# An antibody interface on ATP synthase subunit epsilon

Exposed charges and greasy side chains make competing demands on a binder: the charges need partners to replace water, while the nonpolar surfaces need a close fit. The site on F0F1 ATP synthase subunit epsilon from Spiroplasma presented both, with glutamates and tyrosines on its strands and an aspartate beside a lysine in a loop. All structures and outcomes described here were computed, with designs judged at the predicted interface rather than measured.

Target sequence: MSGLRLKIITPNGIYLDKEVEYVNTQTVAGDMTIYSRHASIVSTLKIGVVKYATDKGIQYVHVHRGLLRVNQNQVLILSQWLYLVDEKGKKTGEKF

Starting antibody Fv: VH: EVQLVESGGGLVQPGGSLRLSCAASGFTISEYFMSWVRQAPGKGLEWVSLILLGGETNYADSVKGRFIISRDNSKNTLYLQMNSLRAEDTAVYYCARAESLVKMDVWGQGTTVTVSS VL: DIQLTQSPSFLSASVGDRVTITCRASQGIGTRLAWYQQKPGKAPKLLIYGADSLESGVPSRFSGSGSGTEFKLTISSLQPEDFATYYCQQGDFSFTLTFGQGTRLEIK

Residues are numbered sequentially along each chain, and antibody positions are marked heavy or light. Each design was compared with the working design, the best one up to that point.

## The heavy-chain loops

In the heavy S100G design, the predicted interaction with the target was weakened. The CDR-H3 serine had rested against target D55, whereas glycine only grazed target E21. Removing the side chain probably left a gap and made the loop more flexible.

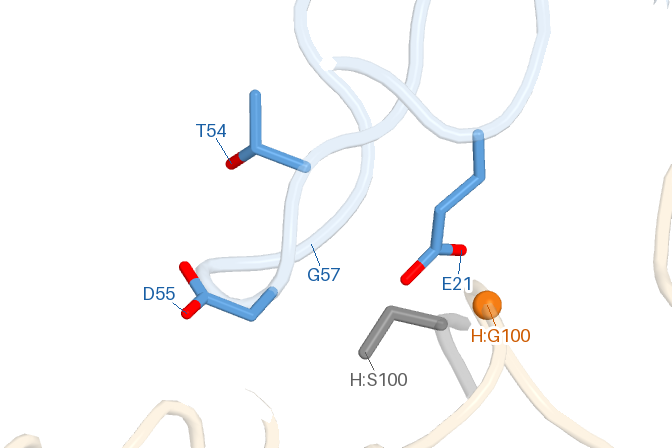
Heavy S100G near target E21, T54 and D55, with the old side chain in gray, the new in orange and target residues in blue. In every panel, a dashed line is a polar contact in that particular model; some don't hold up in repeat predictions, and the text doesn't count them.

Taken on its own, heavy L53F appeared to disfavor predicted binding strongly. This CDR-H2 leucine had lain against target Y22 and made a backbone hydrogen bond with target Y35. The phenylalanine version could not be placed reliably, perhaps because its larger, rigid ring did not fit.

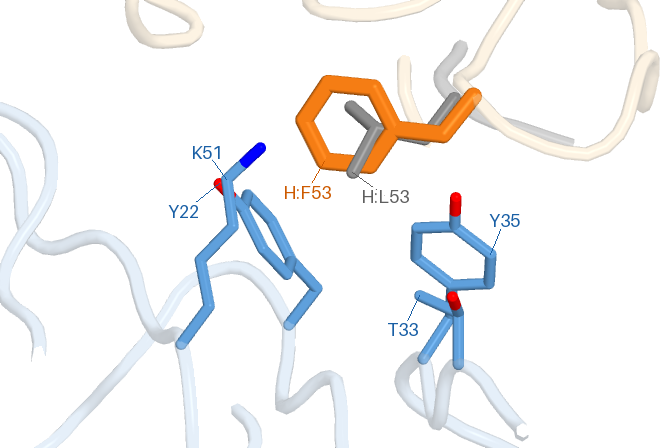
Heavy L53F with target Y22, T33 and Y35.

Heavy E99L was predicted to be a stronger binder, and it became the working design. Both the old and new CDR-H3 side chains touched target I58, but leucine plausibly suited that hydrocarbon neighbor better than a charged glutamate did. Elsewhere, heavy K103 gained a hydrogen bond to the target K56 backbone, heavy L53 reached target T33, and heavy F33 traded target E21 for Y35.

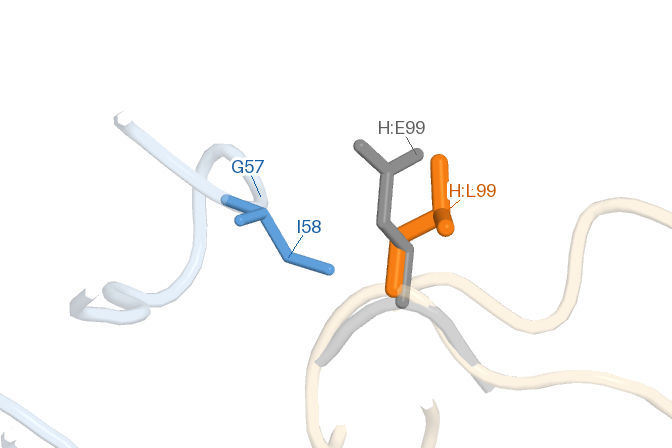
Heavy E99L beside target G57 and I58.

## Around the target's D55 loop and Y35

The modelled complex bearing light G50A was likely no tighter or looser than that of the working design. The CDR-L2 glycine had formed backbone hydrogen bonds with target D55 and K56, and alanine simply nestled against both. Heavy S100 gained a hydrogen bond to the target D55 backbone while heavy L99 lost target I58, so gains and losses may have cancelled. The edit was not kept.

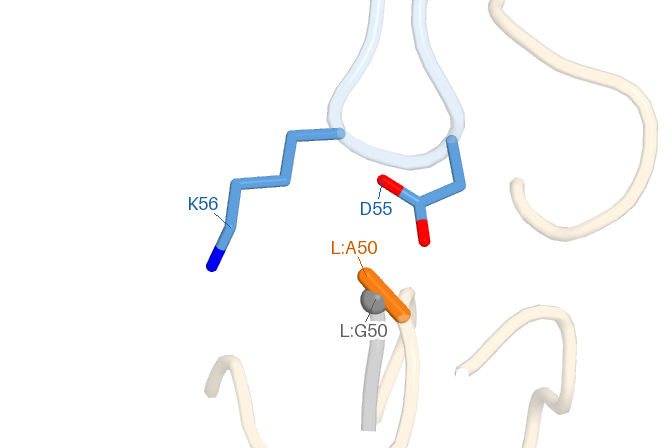
Light G50A beside target D55 and K56.

In the heavy Y32F design, the predicted interaction was preserved. Either ring at this CDR-H1 position leaned on target I58, suggesting that the tyrosine hydroxyl added little. Light G50 lost its backbone hydrogen bond with target D55 at no evident overall cost, and the working design retained tyrosine.

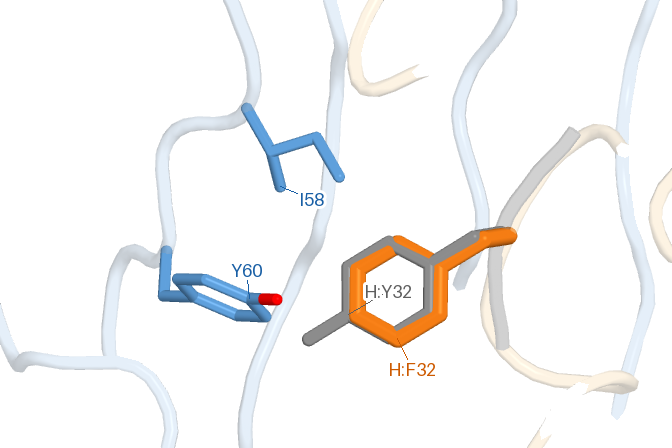
Heavy Y32F near target I58 and Y60.

Heavy L53F, now in the presence of heavy L99, appeared strongly unfavorable for computed binding. This time the ring could be placed: it kept leucine's contacts with target Y22 and T33 and added N24, but the backbone hydrogen bond to target Y35 disappeared. Accommodating the ring may have displaced the backbone, a reminder that touching more of a target need not help.

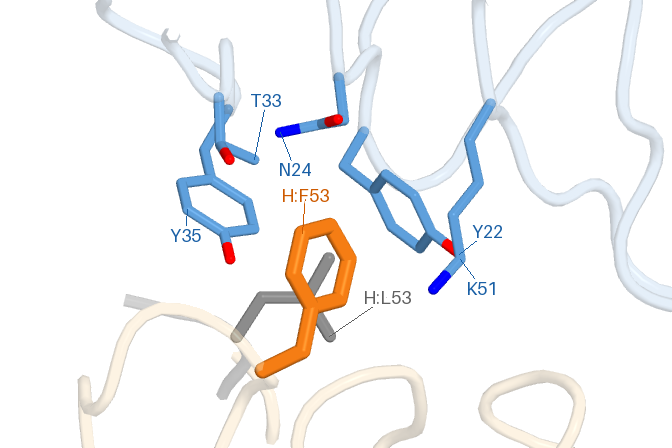
Heavy L53F among target Y22, N24, T33 and Y35.

Heavy S100N was predicted to be a far weaker binder than the working design. Serine had sat against target D55, but asparagine yielded no dependable arrangement of the complex. Although both side chains are polar, the amide was probably too large for the space.

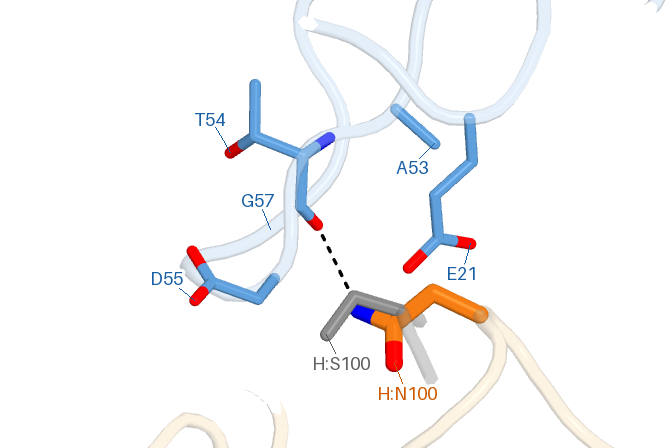
Heavy S100N near target E21, T54 and D55.

The complex bearing light F95I was predicted to be much looser. The CDR-L3 phenylalanine had met target Y35, and with isoleucine the binding geometry became uncertain. Hydrophobicity alone seemed insufficient, perhaps because a branched side chain lacks the reach and flat face of a ring.

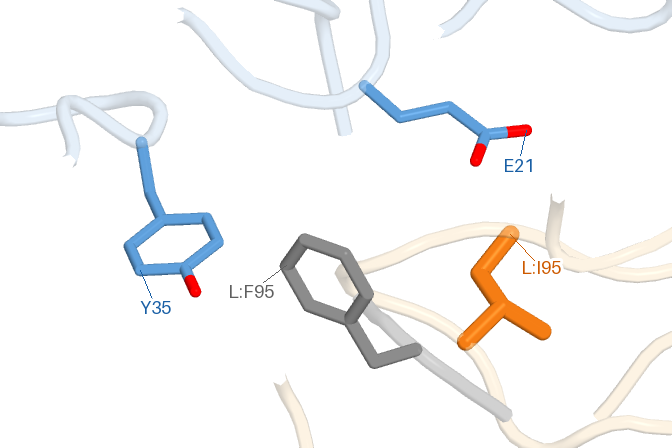
Light F95I, laid onto the earlier design's pose, with target E21 and Y35.

In the design combining heavy S100D and light F95P, the predicted interaction was greatly weakened. No trustworthy model emerged to show what replaced their contacts with target D55 and Y35, respectively. Aspartate would bring negative charge close to target D55, while proline would remove an aromatic ring and constrain CDR-L3. Either could have hurt, and their effects could not be separated.

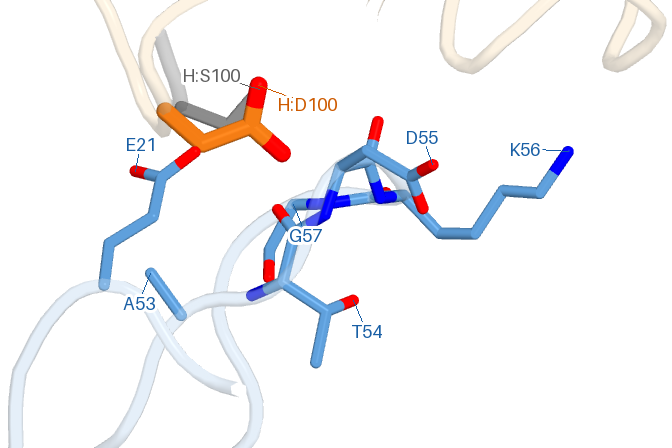
Heavy S100D, laid onto the earlier design's pose, near target E21, D55 and K56.

## The target's acidic strand and the neighboring loop

Taken on its own, light F93L appeared neutral for predicted binding and was not adopted. Phenylalanine in CDR-L3 had spanned target M1, S2, G3, E19 and E21; leucine kept G3 and the glutamates. Heavy L53 also lost touch with target T33. The contacts with the target's extreme N-terminus therefore seemed dispensable.

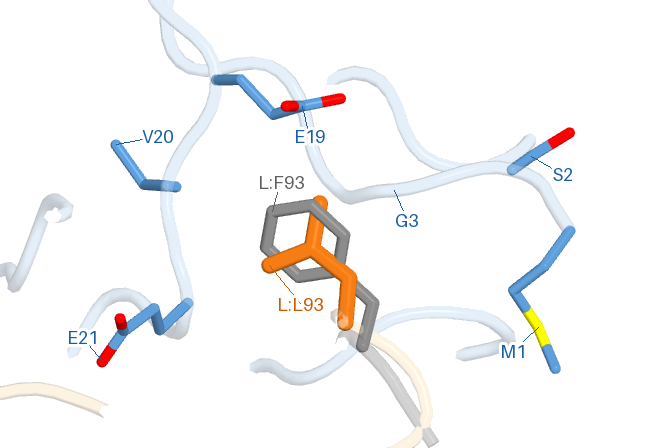
Light F93L with target M1, S2, G3, E19 and E21.

Heavy S100Y was computed to be a much weaker binder. Serine's contact with target D55 gave way to a complex that could not be modelled with confidence. Together with the glycine and asparagine results, this suggested a narrow size preference: a side chain helped here, but only a small one fitted.

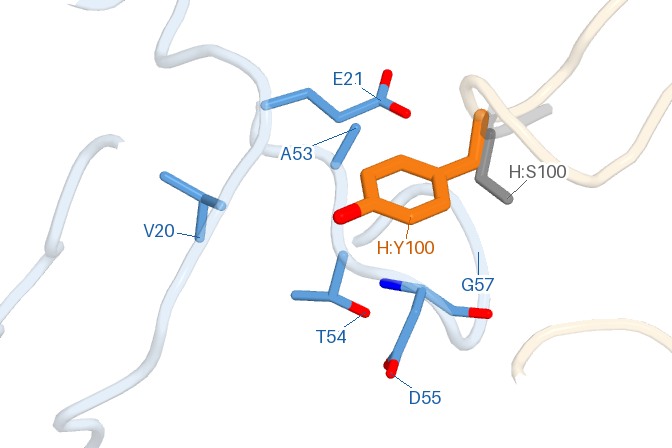
Heavy S100Y near target E21, A53, T54 and D55.

The modelled complex bearing light G50T was likely far looser than that of the working design. Glycine had brought its backbone within hydrogen-bonding distance of target D55 and K56, whereas threonine gave no reliable placement. Since alanine had been tolerated, there was probably room for a methyl group but not a branched side chain.

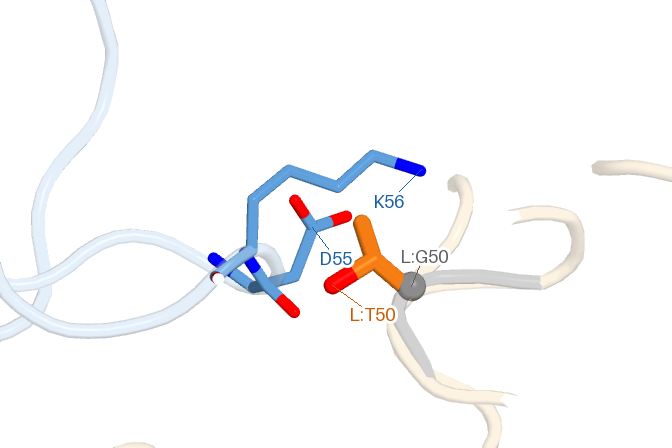
Light G50T, laid onto the earlier design's pose, beside target D55 and K56.

## The rim of the interface

In the light D92N design, the predicted interaction was strengthened, and the edit joined heavy E99L in the working design. Neither residue at this CDR-L3 position touched the target consistently, so contacts did not explain the gain. One possibility is that removing a negative charge eased longer-range repulsion from target E19 and E21.

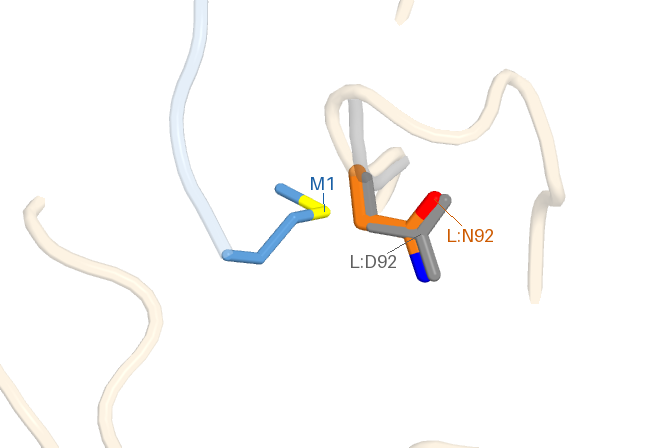
Light D92N with target M1.

Taken on its own, heavy K103R appeared to leave predicted binding unchanged. Lysine and arginine at this CDR-H3 position both hydrogen-bonded to the target K56 backbone, so either positive donor seemed adequate. Heavy S100 gained a hydrogen bond to the target D55 backbone, and heavy L99 lost contact with target I58. Lysine stayed.

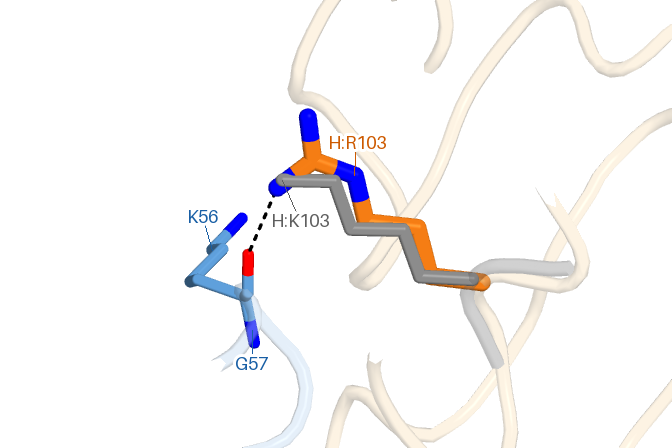
Heavy K103R beside target K56 and G57.

The design pairing heavy G54W with light S53W was predicted to be a far weaker binder. The CDR-H2 glycine had just brushed target Y35, and the CDR-L2 serine had hydrogen-bonded to target K56. With both tryptophans present, the antibody could not be positioned convincingly. Crowding or loss of the serine's bond could have been responsible, but neither edit was tested alone.

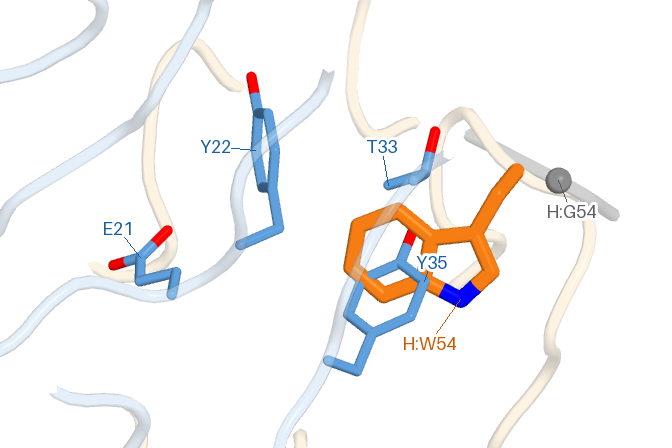
Heavy G54W, laid onto the earlier design's pose, near target Y22, T33 and Y35.

The modelled complex bearing heavy E56Q and light G30K was likely tighter, and both edits were carried forward. The CDR-H2 glutamine, like the glutamate before it, only skimmed target Y35. In CDR-L1, lysine formed a salt bridge with target E19, where glycine had made no lasting contact. Light R32 and heavy F33 gained contact with target E21, and heavy S100 hydrogen-bonded to the target T54 backbone. The new salt bridge was an appealing explanation, but both edits made the antibody more positive, and neither could be credited alone.

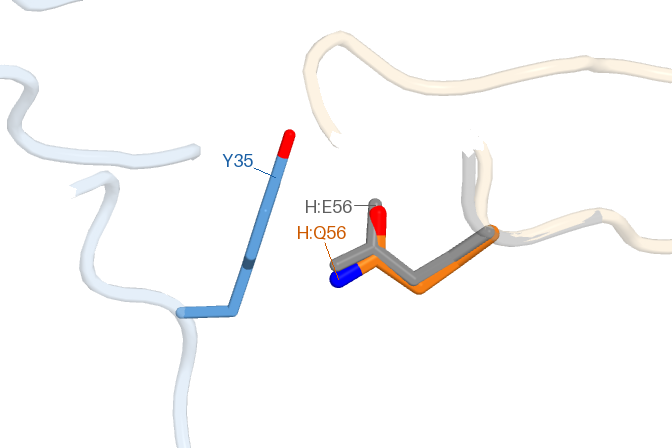
Heavy E56Q beside target Y35.

## The whole interface

The best design carried heavy E56Q and E99L with light G30K and D92N. It was predicted to bind far better than the starting antibody, with a confidently modelled interface.

Final sequence: VH: EVQLVESGGGLVQPGGSLRLSCAASGFTISEYFMSWVRQAPGKGLEWVSLILLGGQTNYADSVKGRFIISRDNSKNTLYLQMNSLRAEDTAVYYCARALSLVKMDVWGQGTTVTVSS VL: DIQLTQSPSFLSASVGDRVTITCRASQGIKTRLAWYQQKPGKAPKLLIYGADSLESGVPSRFSGSGSGTEFKLTISSLQPEDFATYYCQQGNFSFTLTFGQGTRLEIK

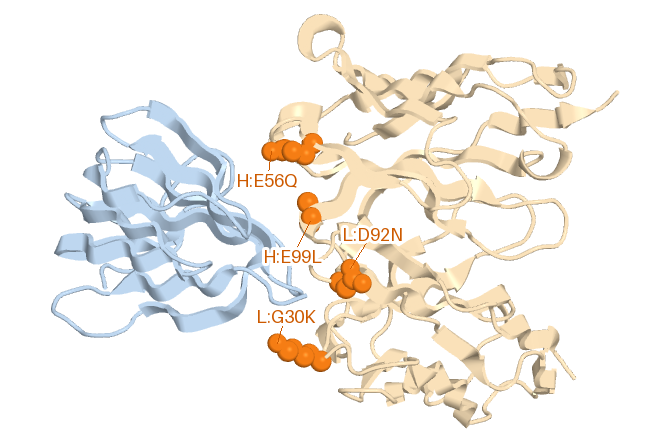
The final complex, with the target in pale blue, the binder in pale orange and side chains that differ from the start as orange spheres.

The predictions favored positive partners for the target's acidic strand, with light K30 pairing with E19 and light R32 with E21, and less negative charge on the antibody's rim. They favored nonpolar cover for target I58, supplied by heavy L99 and a ring at heavy 32. Around target Y22 and Y35, they preferred leucine at heavy 53 and phenylalanine at light 95, with heavy F33 and L52 alongside. Light 93 accepted either phenylalanine or leucine.

The target's T54–K56 loop was best met with small residues and polar partners: serine at heavy 100, glycine or alanine at light 50, and lysine or arginine at heavy 103, with light T31, D52 and S53 completing the network. The changes to avoid, according to the predictions, were enlarging or removing the heavy 100 side chain, branching at light 50, putting phenylalanine at heavy 53, giving up the ring at light 95, and introducing tryptophans together at heavy 54 and light 53.